Q: The target is a bacterial PH domain protein from Kurthia: MDIYAQEALYKTLLPHEKIEYSLNGLHADEKMNRLFKCSTLVAATTEHIYLCMTDDESYQIRSISYEQIEAIYQRNRVLSGREIIILTKNKRYSISHIEEANLHHFMQFVQSAWKKKSAYRLFQEQESEETGA

The starting minibinder is: MSYKEIVRLAYELTKKFPDKINIVEVIVDVKYGFLEVYLNTKDGKIPLPASRQSDKEIEKQKKELEKELGKN

A: All structures and outcomes here are computed predictions, not measurements.

Q: Does Y11E/T14H leave the target bound more firmly than the starting design does?

A: No, less firmly, by prediction. The binder's helix residue Tyr11 packs against target Leu14, His48 and Ser63 and hydrogen-bonds to Tyr50, Ser63 and the Thr12 backbone, while binder Thr14 only grazes target Gln68. The variant cannot be placed reliably, so blaming the lost ring is an inference.

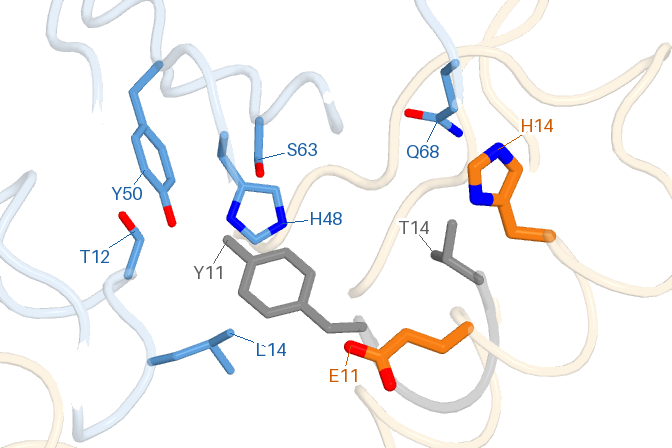
Y11E/T14H overlaid on the earlier pose near target Leu14, His48 and Gln68, with old side chains gray, new ones orange and target residues blue. Only one of the repeated predictions is pictured each time, with dashes for its possible hydrogen bonds; the discussion ignores those that don't recur across predictions.

Q: How would you characterise the impact of D29E on the bound state?

A: It is predicted to be destabilised, with no dependable pose. Asp29, on the binder's first strand, hardly reaches target Glu57 and Ser58, so the contacts offer no explanation.

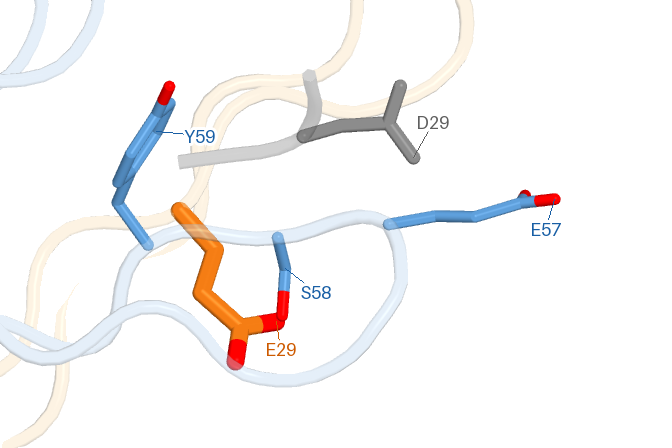
D29E overlaid on the earlier pose, beside target Glu57 and Ser58.

Q: Does N22E/D29H compromise recognition of the target?

A: No, predicted recognition improves, making this the incumbent. On the binder's first strand, Glu22 keeps the backbone hydrogen bond to target Gln68 and rests against Asn90 instead of bonding to it. Binder His29 stays peripheral. This trial cannot credit either change alone.

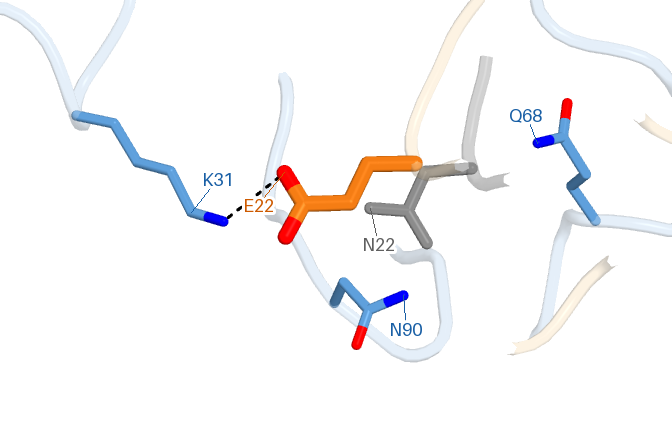
N22E beside target Gln68 and Asn90.

Q: Is the I21N variant a poorer binder than the incumbent?

A: Yes, it is predicted to be far poorer, and its placement is uncertain. Binder loop residue Ile21 only brushes target Gln68, so its hydrophobic side chain may matter more for shaping the loop.

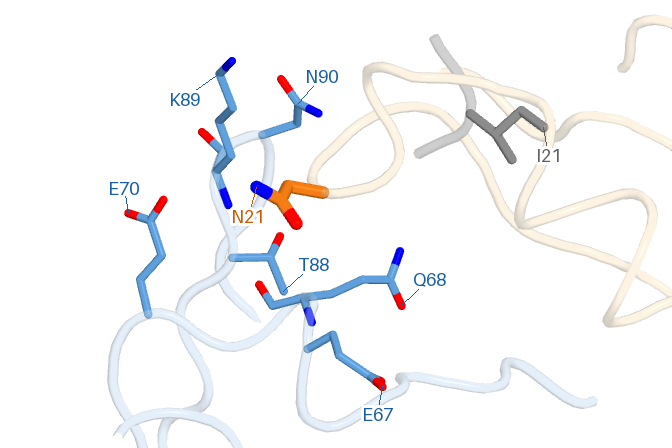
I21N overlaid on the earlier pose, near target Gln68, Lys89 and Asn90.

Q: Does K4E/V24F do anything to binding at all?

A: Yes, it weakens predicted binding, leaving no reliable pose. The binder's helix residue Lys4 hydrogen-bonds to the target backbone at Tyr10, Lys11 and Leu13, and binder Val24 pairs backbones with target Ser63. Losing a hydrogen-bond donor or adding bulk could each be responsible.

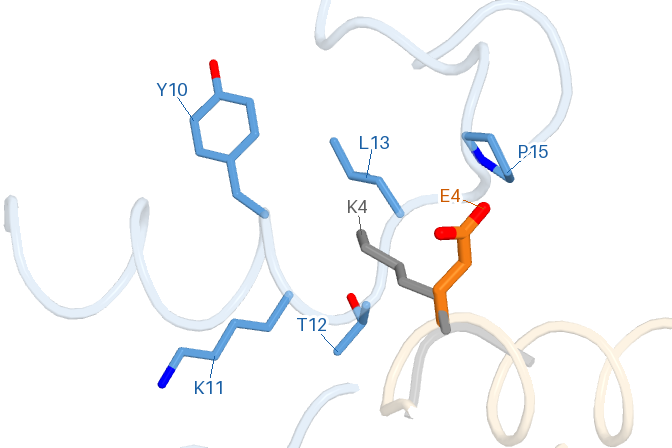
K4E near target Tyr10, Lys11 and Leu13.

Q: Is E22V/E25D tolerated without loss of affinity?

A: No, predicted affinity is lost. Binder Val22 still touches target Asn90 but loses the backbone bond to Gln68. Along the same strand, binder Asp25 preserves glutamate's links to target Gln60 and Arg62, which tentatively points to the valine.

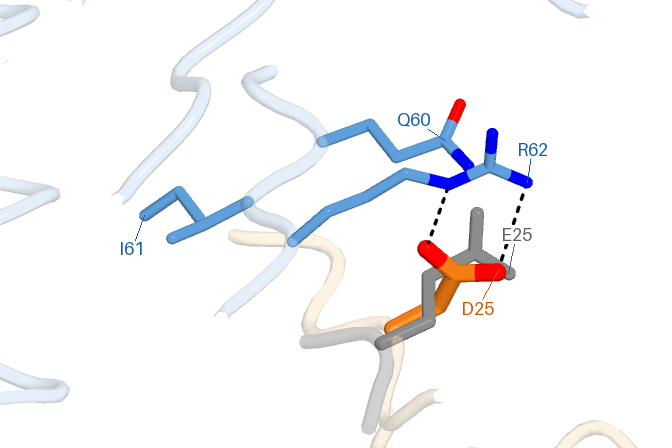
E25D beside target Gln60 and Arg62.

Q: I'm curious whether Y3D/Y11R holds the target more firmly than the incumbent does.

A: No, less firmly in the prediction, with no trustworthy placement. The binder's helix gives up two aromatic rings: Tyr3 against target Lys11, and Tyr11 against target Leu14, His48 and Ser63. Their effects are not separated here.

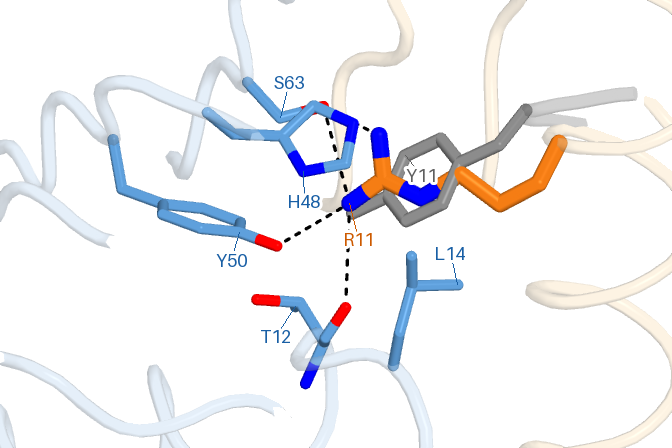
Y11R among target Leu14, His48 and Ser63.

Q: What does I23W/L35W do to the bound state?

A: The modelled complex is greatly destabilised. Binder Ile23 nestles against target Arg62, Ser63, Ile64 and Tyr93, while Leu35, on the binder's second strand, meets target Lys11. Tryptophan may be too large at either site, though no reliable pose shows this.

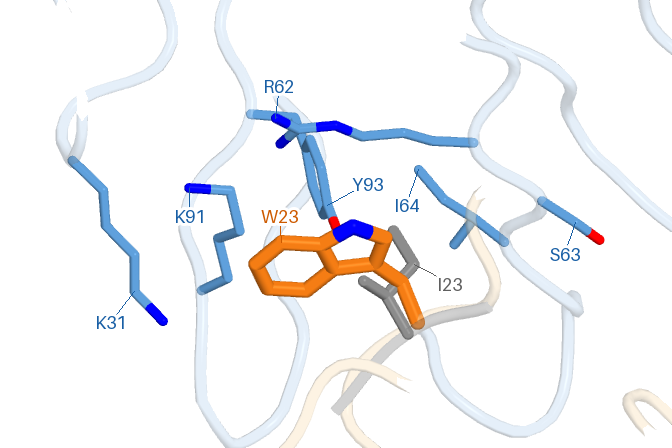
I23W near target Arg62, Ile64 and Tyr93.

Q: Does I21M/E22Q compromise recognition?

A: Yes, predicted recognition suffers severely, and the binding arrangement is unresolved. The binder loses a branched loop residue near target Gln68 and a negative charge beside target Asn90. Either could matter.

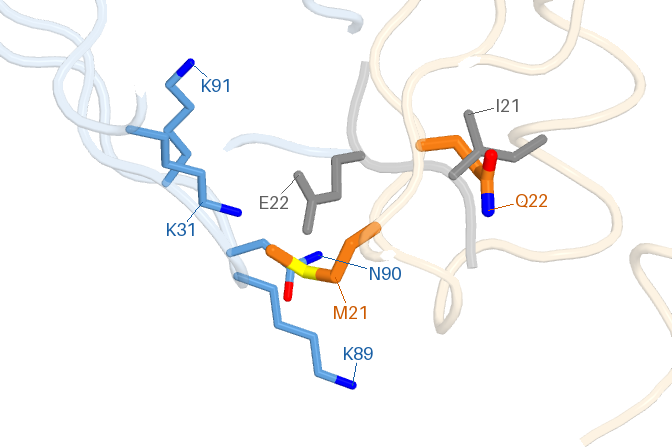
I21M/E22Q overlaid on the earlier pose, near target Lys89, Asn90 and Lys91.

Q: Is K4Y/Y11F a poorer binder than the incumbent?

A: Yes, it is expected to be poorer, and it cannot be positioned with confidence. The binder's helix keeps a ring at position 11 but loses that hydroxyl and the Lys4 amine. Weaker hydrogen bonding to the target backbone is a plausible cause.

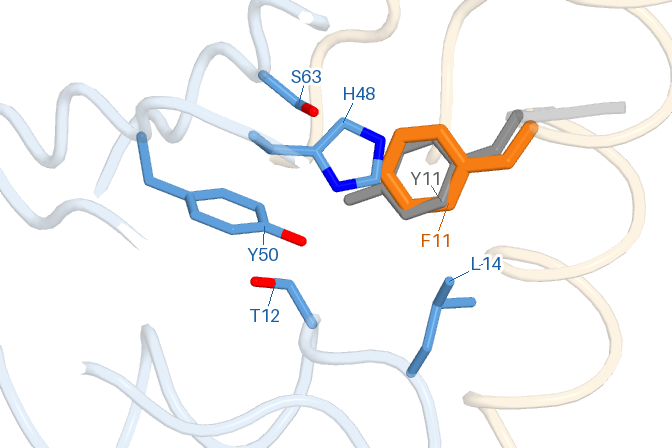
Y11F near target Thr12, Leu14 and His48.

Q: Does V30K do anything to binding?

A: Yes, it greatly strengthens predicted binding and joins the incumbent. In this binder loop, valine touches only target Tyr59. Lysine lies along target Asp56, Glu57, Ser58 and Tyr59, hydrogen-bonds to the Asp55 backbone and pairs backbones with Glu57. A long, positive side chain probably suits this acidic turn.

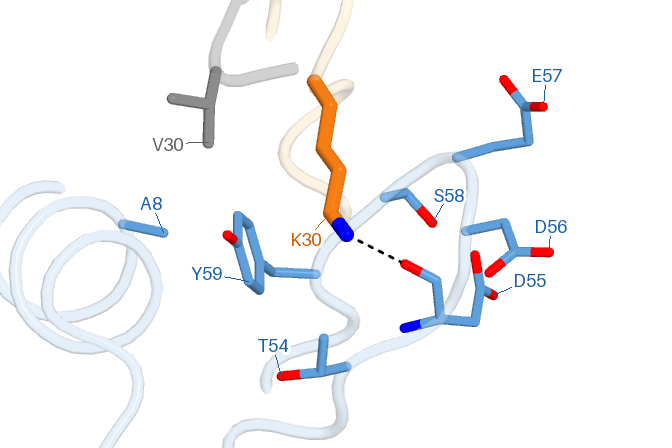
V30K beside target Asp55, Asp56, Glu57 and Tyr59.

Q: Is E25G tolerated without loss of affinity?

A: No, computed affinity falls sharply. Binder Glu25 forms a salt bridge with target Arg62 and a hydrogen bond with Gln60, packing against both. Glycine supplies none of this, and its flexibility may also loosen the strand.

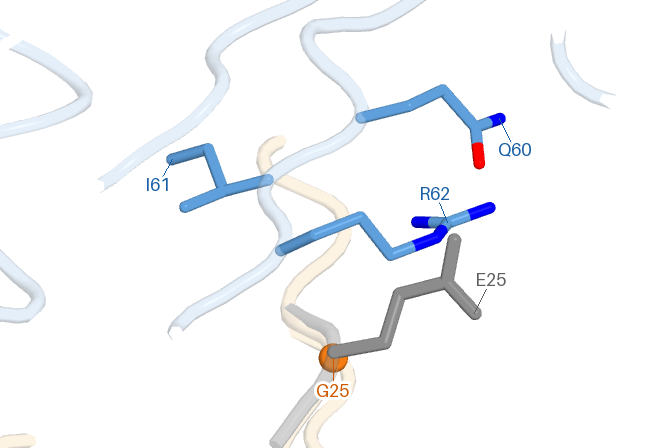
E25G opposite target Gln60, Ile61 and Arg62.

Q: Does V24A leave the target bound more firmly?

A: No, about as firmly in the model, so the incumbent keeps valine. Both binder residues pair with target Ser63 through the backbone, which probably explains why trimming the side chain matters little.

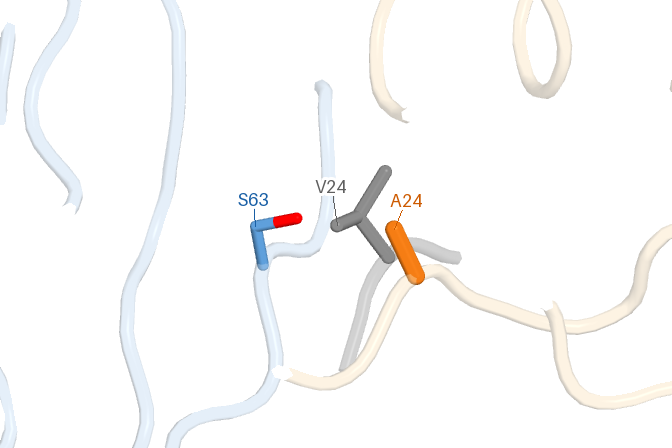
V24A beside target Ser63.

Q: How would you characterise the impact of I21L?

A: The bound state is predicted to be destabilised. In the incumbent, Ile21 makes a backbone hydrogen bond to target Gln68, which leucine scarcely reaches. Both are hydrophobic, so side-chain shape may help position this loop.

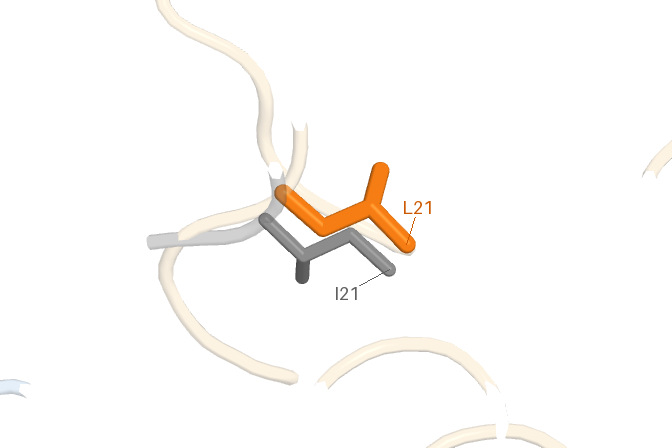
A close-up of I21L in the binder.

Q: Does Y11E by itself compromise recognition?

A: Yes, predicted recognition is compromised. Binder Glu11 still touches target Leu14 and hydrogen-bonds to His48, but tyrosine's bonds to target Thr12, Tyr50 and Ser63 disappear. The new charge also sits near target Glu47, probably adding repulsion to the reduced packing.

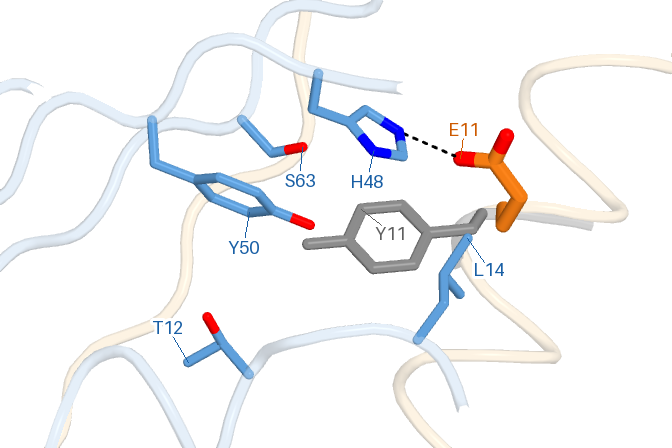
Y11E among target Leu14, His48, Tyr50 and Ser63.

Q: Is the E22N variant a poorer binder than the incumbent?

A: Yes, poorer by prediction. Binder Glu22 hydrogen-bonds to target Thr88 and Asn90. Asparagine keeps the Asn90 link and gains a backbone bond to target Gln68, but loses Thr88. Glutamate's reach or charge seems useful, consistent with the earlier paired changes here.

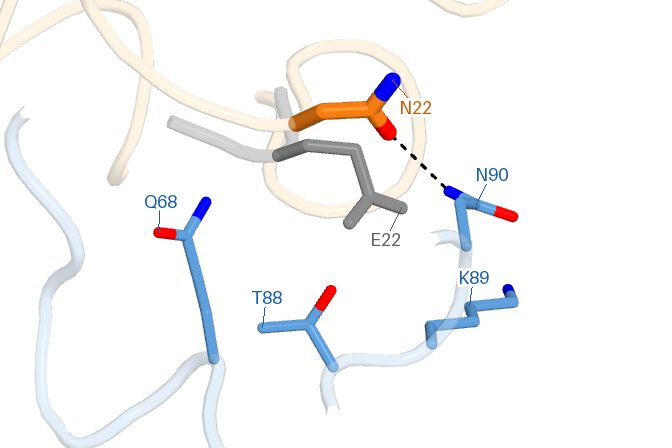
E22N near target Gln68, Thr88 and Asn90.

Q: Does V7T/V24M affect binding at all?

A: Yes, it weakens modelled binding substantially. Binder Thr7 still meets target Thr12 from the helix, and binder Met24 still pairs with target Ser63, so the direct contacts do not explain it. Elsewhere, links to target Gln68 and Thr88 lapse. Added polarity or bulk might disturb the binder's own packing.

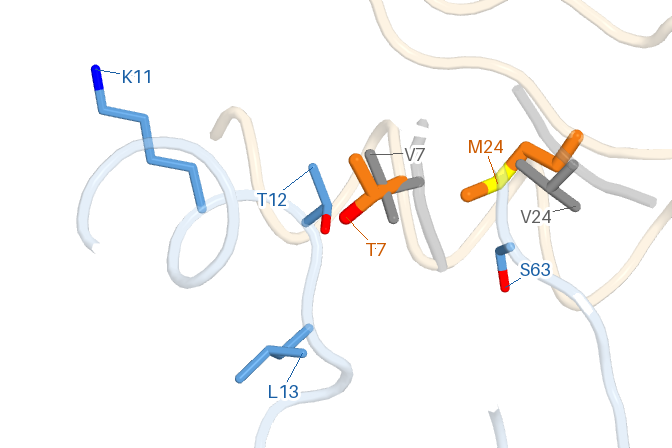
V7T/V24M near target Thr12 and Ser63.

Q: Is I27E/K30I tolerated without loss of affinity?

A: No, predicted affinity drops. On the binder's strand, Glu27 gains hydrogen bonds to target Ser58 and Gln60. Binder Ile30, however, retains only the backbone pairing with target Glu57 and packing against Tyr59. Losing lysine's hold on the acidic turn probably outweighs the gain.

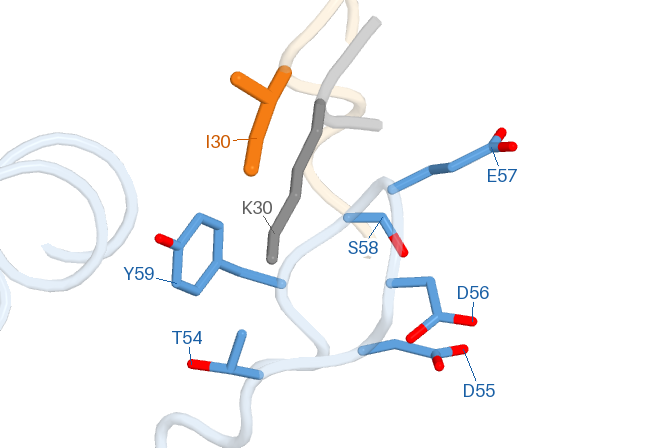
K30I beside target Asp55, Glu57 and Tyr59.

Q: I'd appreciate your insight on whether Y3D/I23P holds the target more firmly than the incumbent does.

A: Yes, more firmly by prediction, and both changes are kept. Binder Asp3 gives up tyrosine's contact with target Lys11. Binder Pro23 stays against target Arg62 and trades Ser63, Ile64 and Tyr93 for Lys91. Nearby, binder Asp19 gains a salt bridge to target Lys89 and a backbone bond to Asn90. Proline may steady the adjoining loop, but neither change is tested alone.

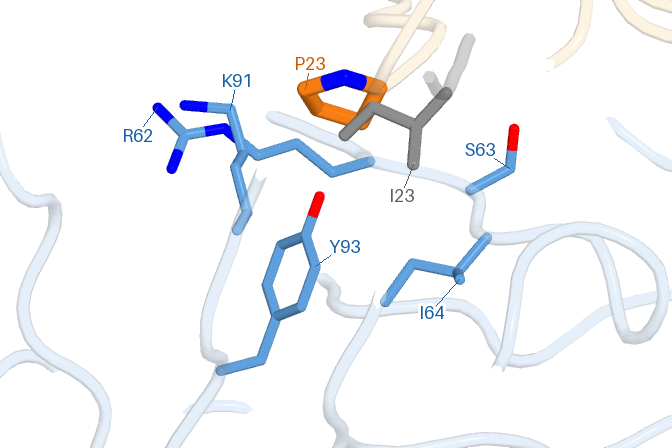
I23P near target Arg62, Lys91 and Tyr93.

Q: Which design comes out best overall?

A: The one carrying Y3D/N22E/I23P/D29H/V30K, which has a confidently modelled interface and is predicted to bind far better than the start: MSDKEIVRLAYELTKKFPDKIEPVEVIVHKKYGFLEVYLNTKDGKIPLPASRQSDKEIEKQKKELEKELGKN

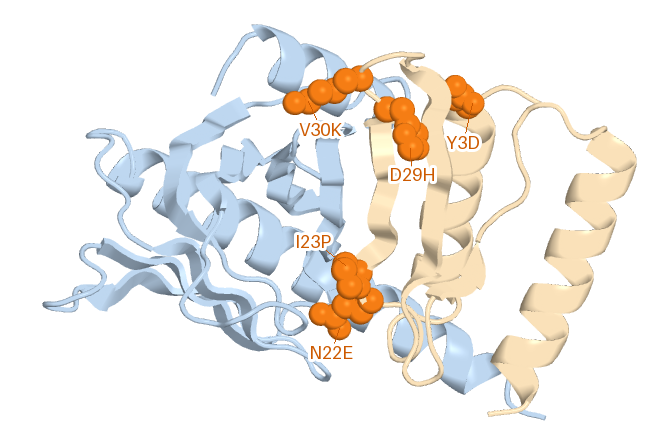
The whole final complex, with the target pale blue, the binder pale orange and side chains that differ from the start as orange spheres.

Q: What does this target want from a binder?

A: The predictions favor a binder strand whose positions 24, 26 and 28 pair backbones with target Ser63, Ile61 and Tyr59. Around that pairing, they favor binder Lys30 at the target's acidic turn, Glu25 opposite target Arg62, and Glu22 reaching target Thr88 and Asn90. On the binder's helix, Tyr11 offers a ring to target Leu14 and His48 and a hydrogen bond to the Thr12 backbone. Isoleucine is preferred at binder position 21 despite its sparse contacts, and valine or alanine serves at 24. Pro23 is supported only together with Asp3.

They disfavor an acid at binder position 11, glycine at 25, asparagine at 22 and the replacements tried for Ile21. Larger side chains at 23, 24 and 35 also look risky, though that evidence comes only from paired changes.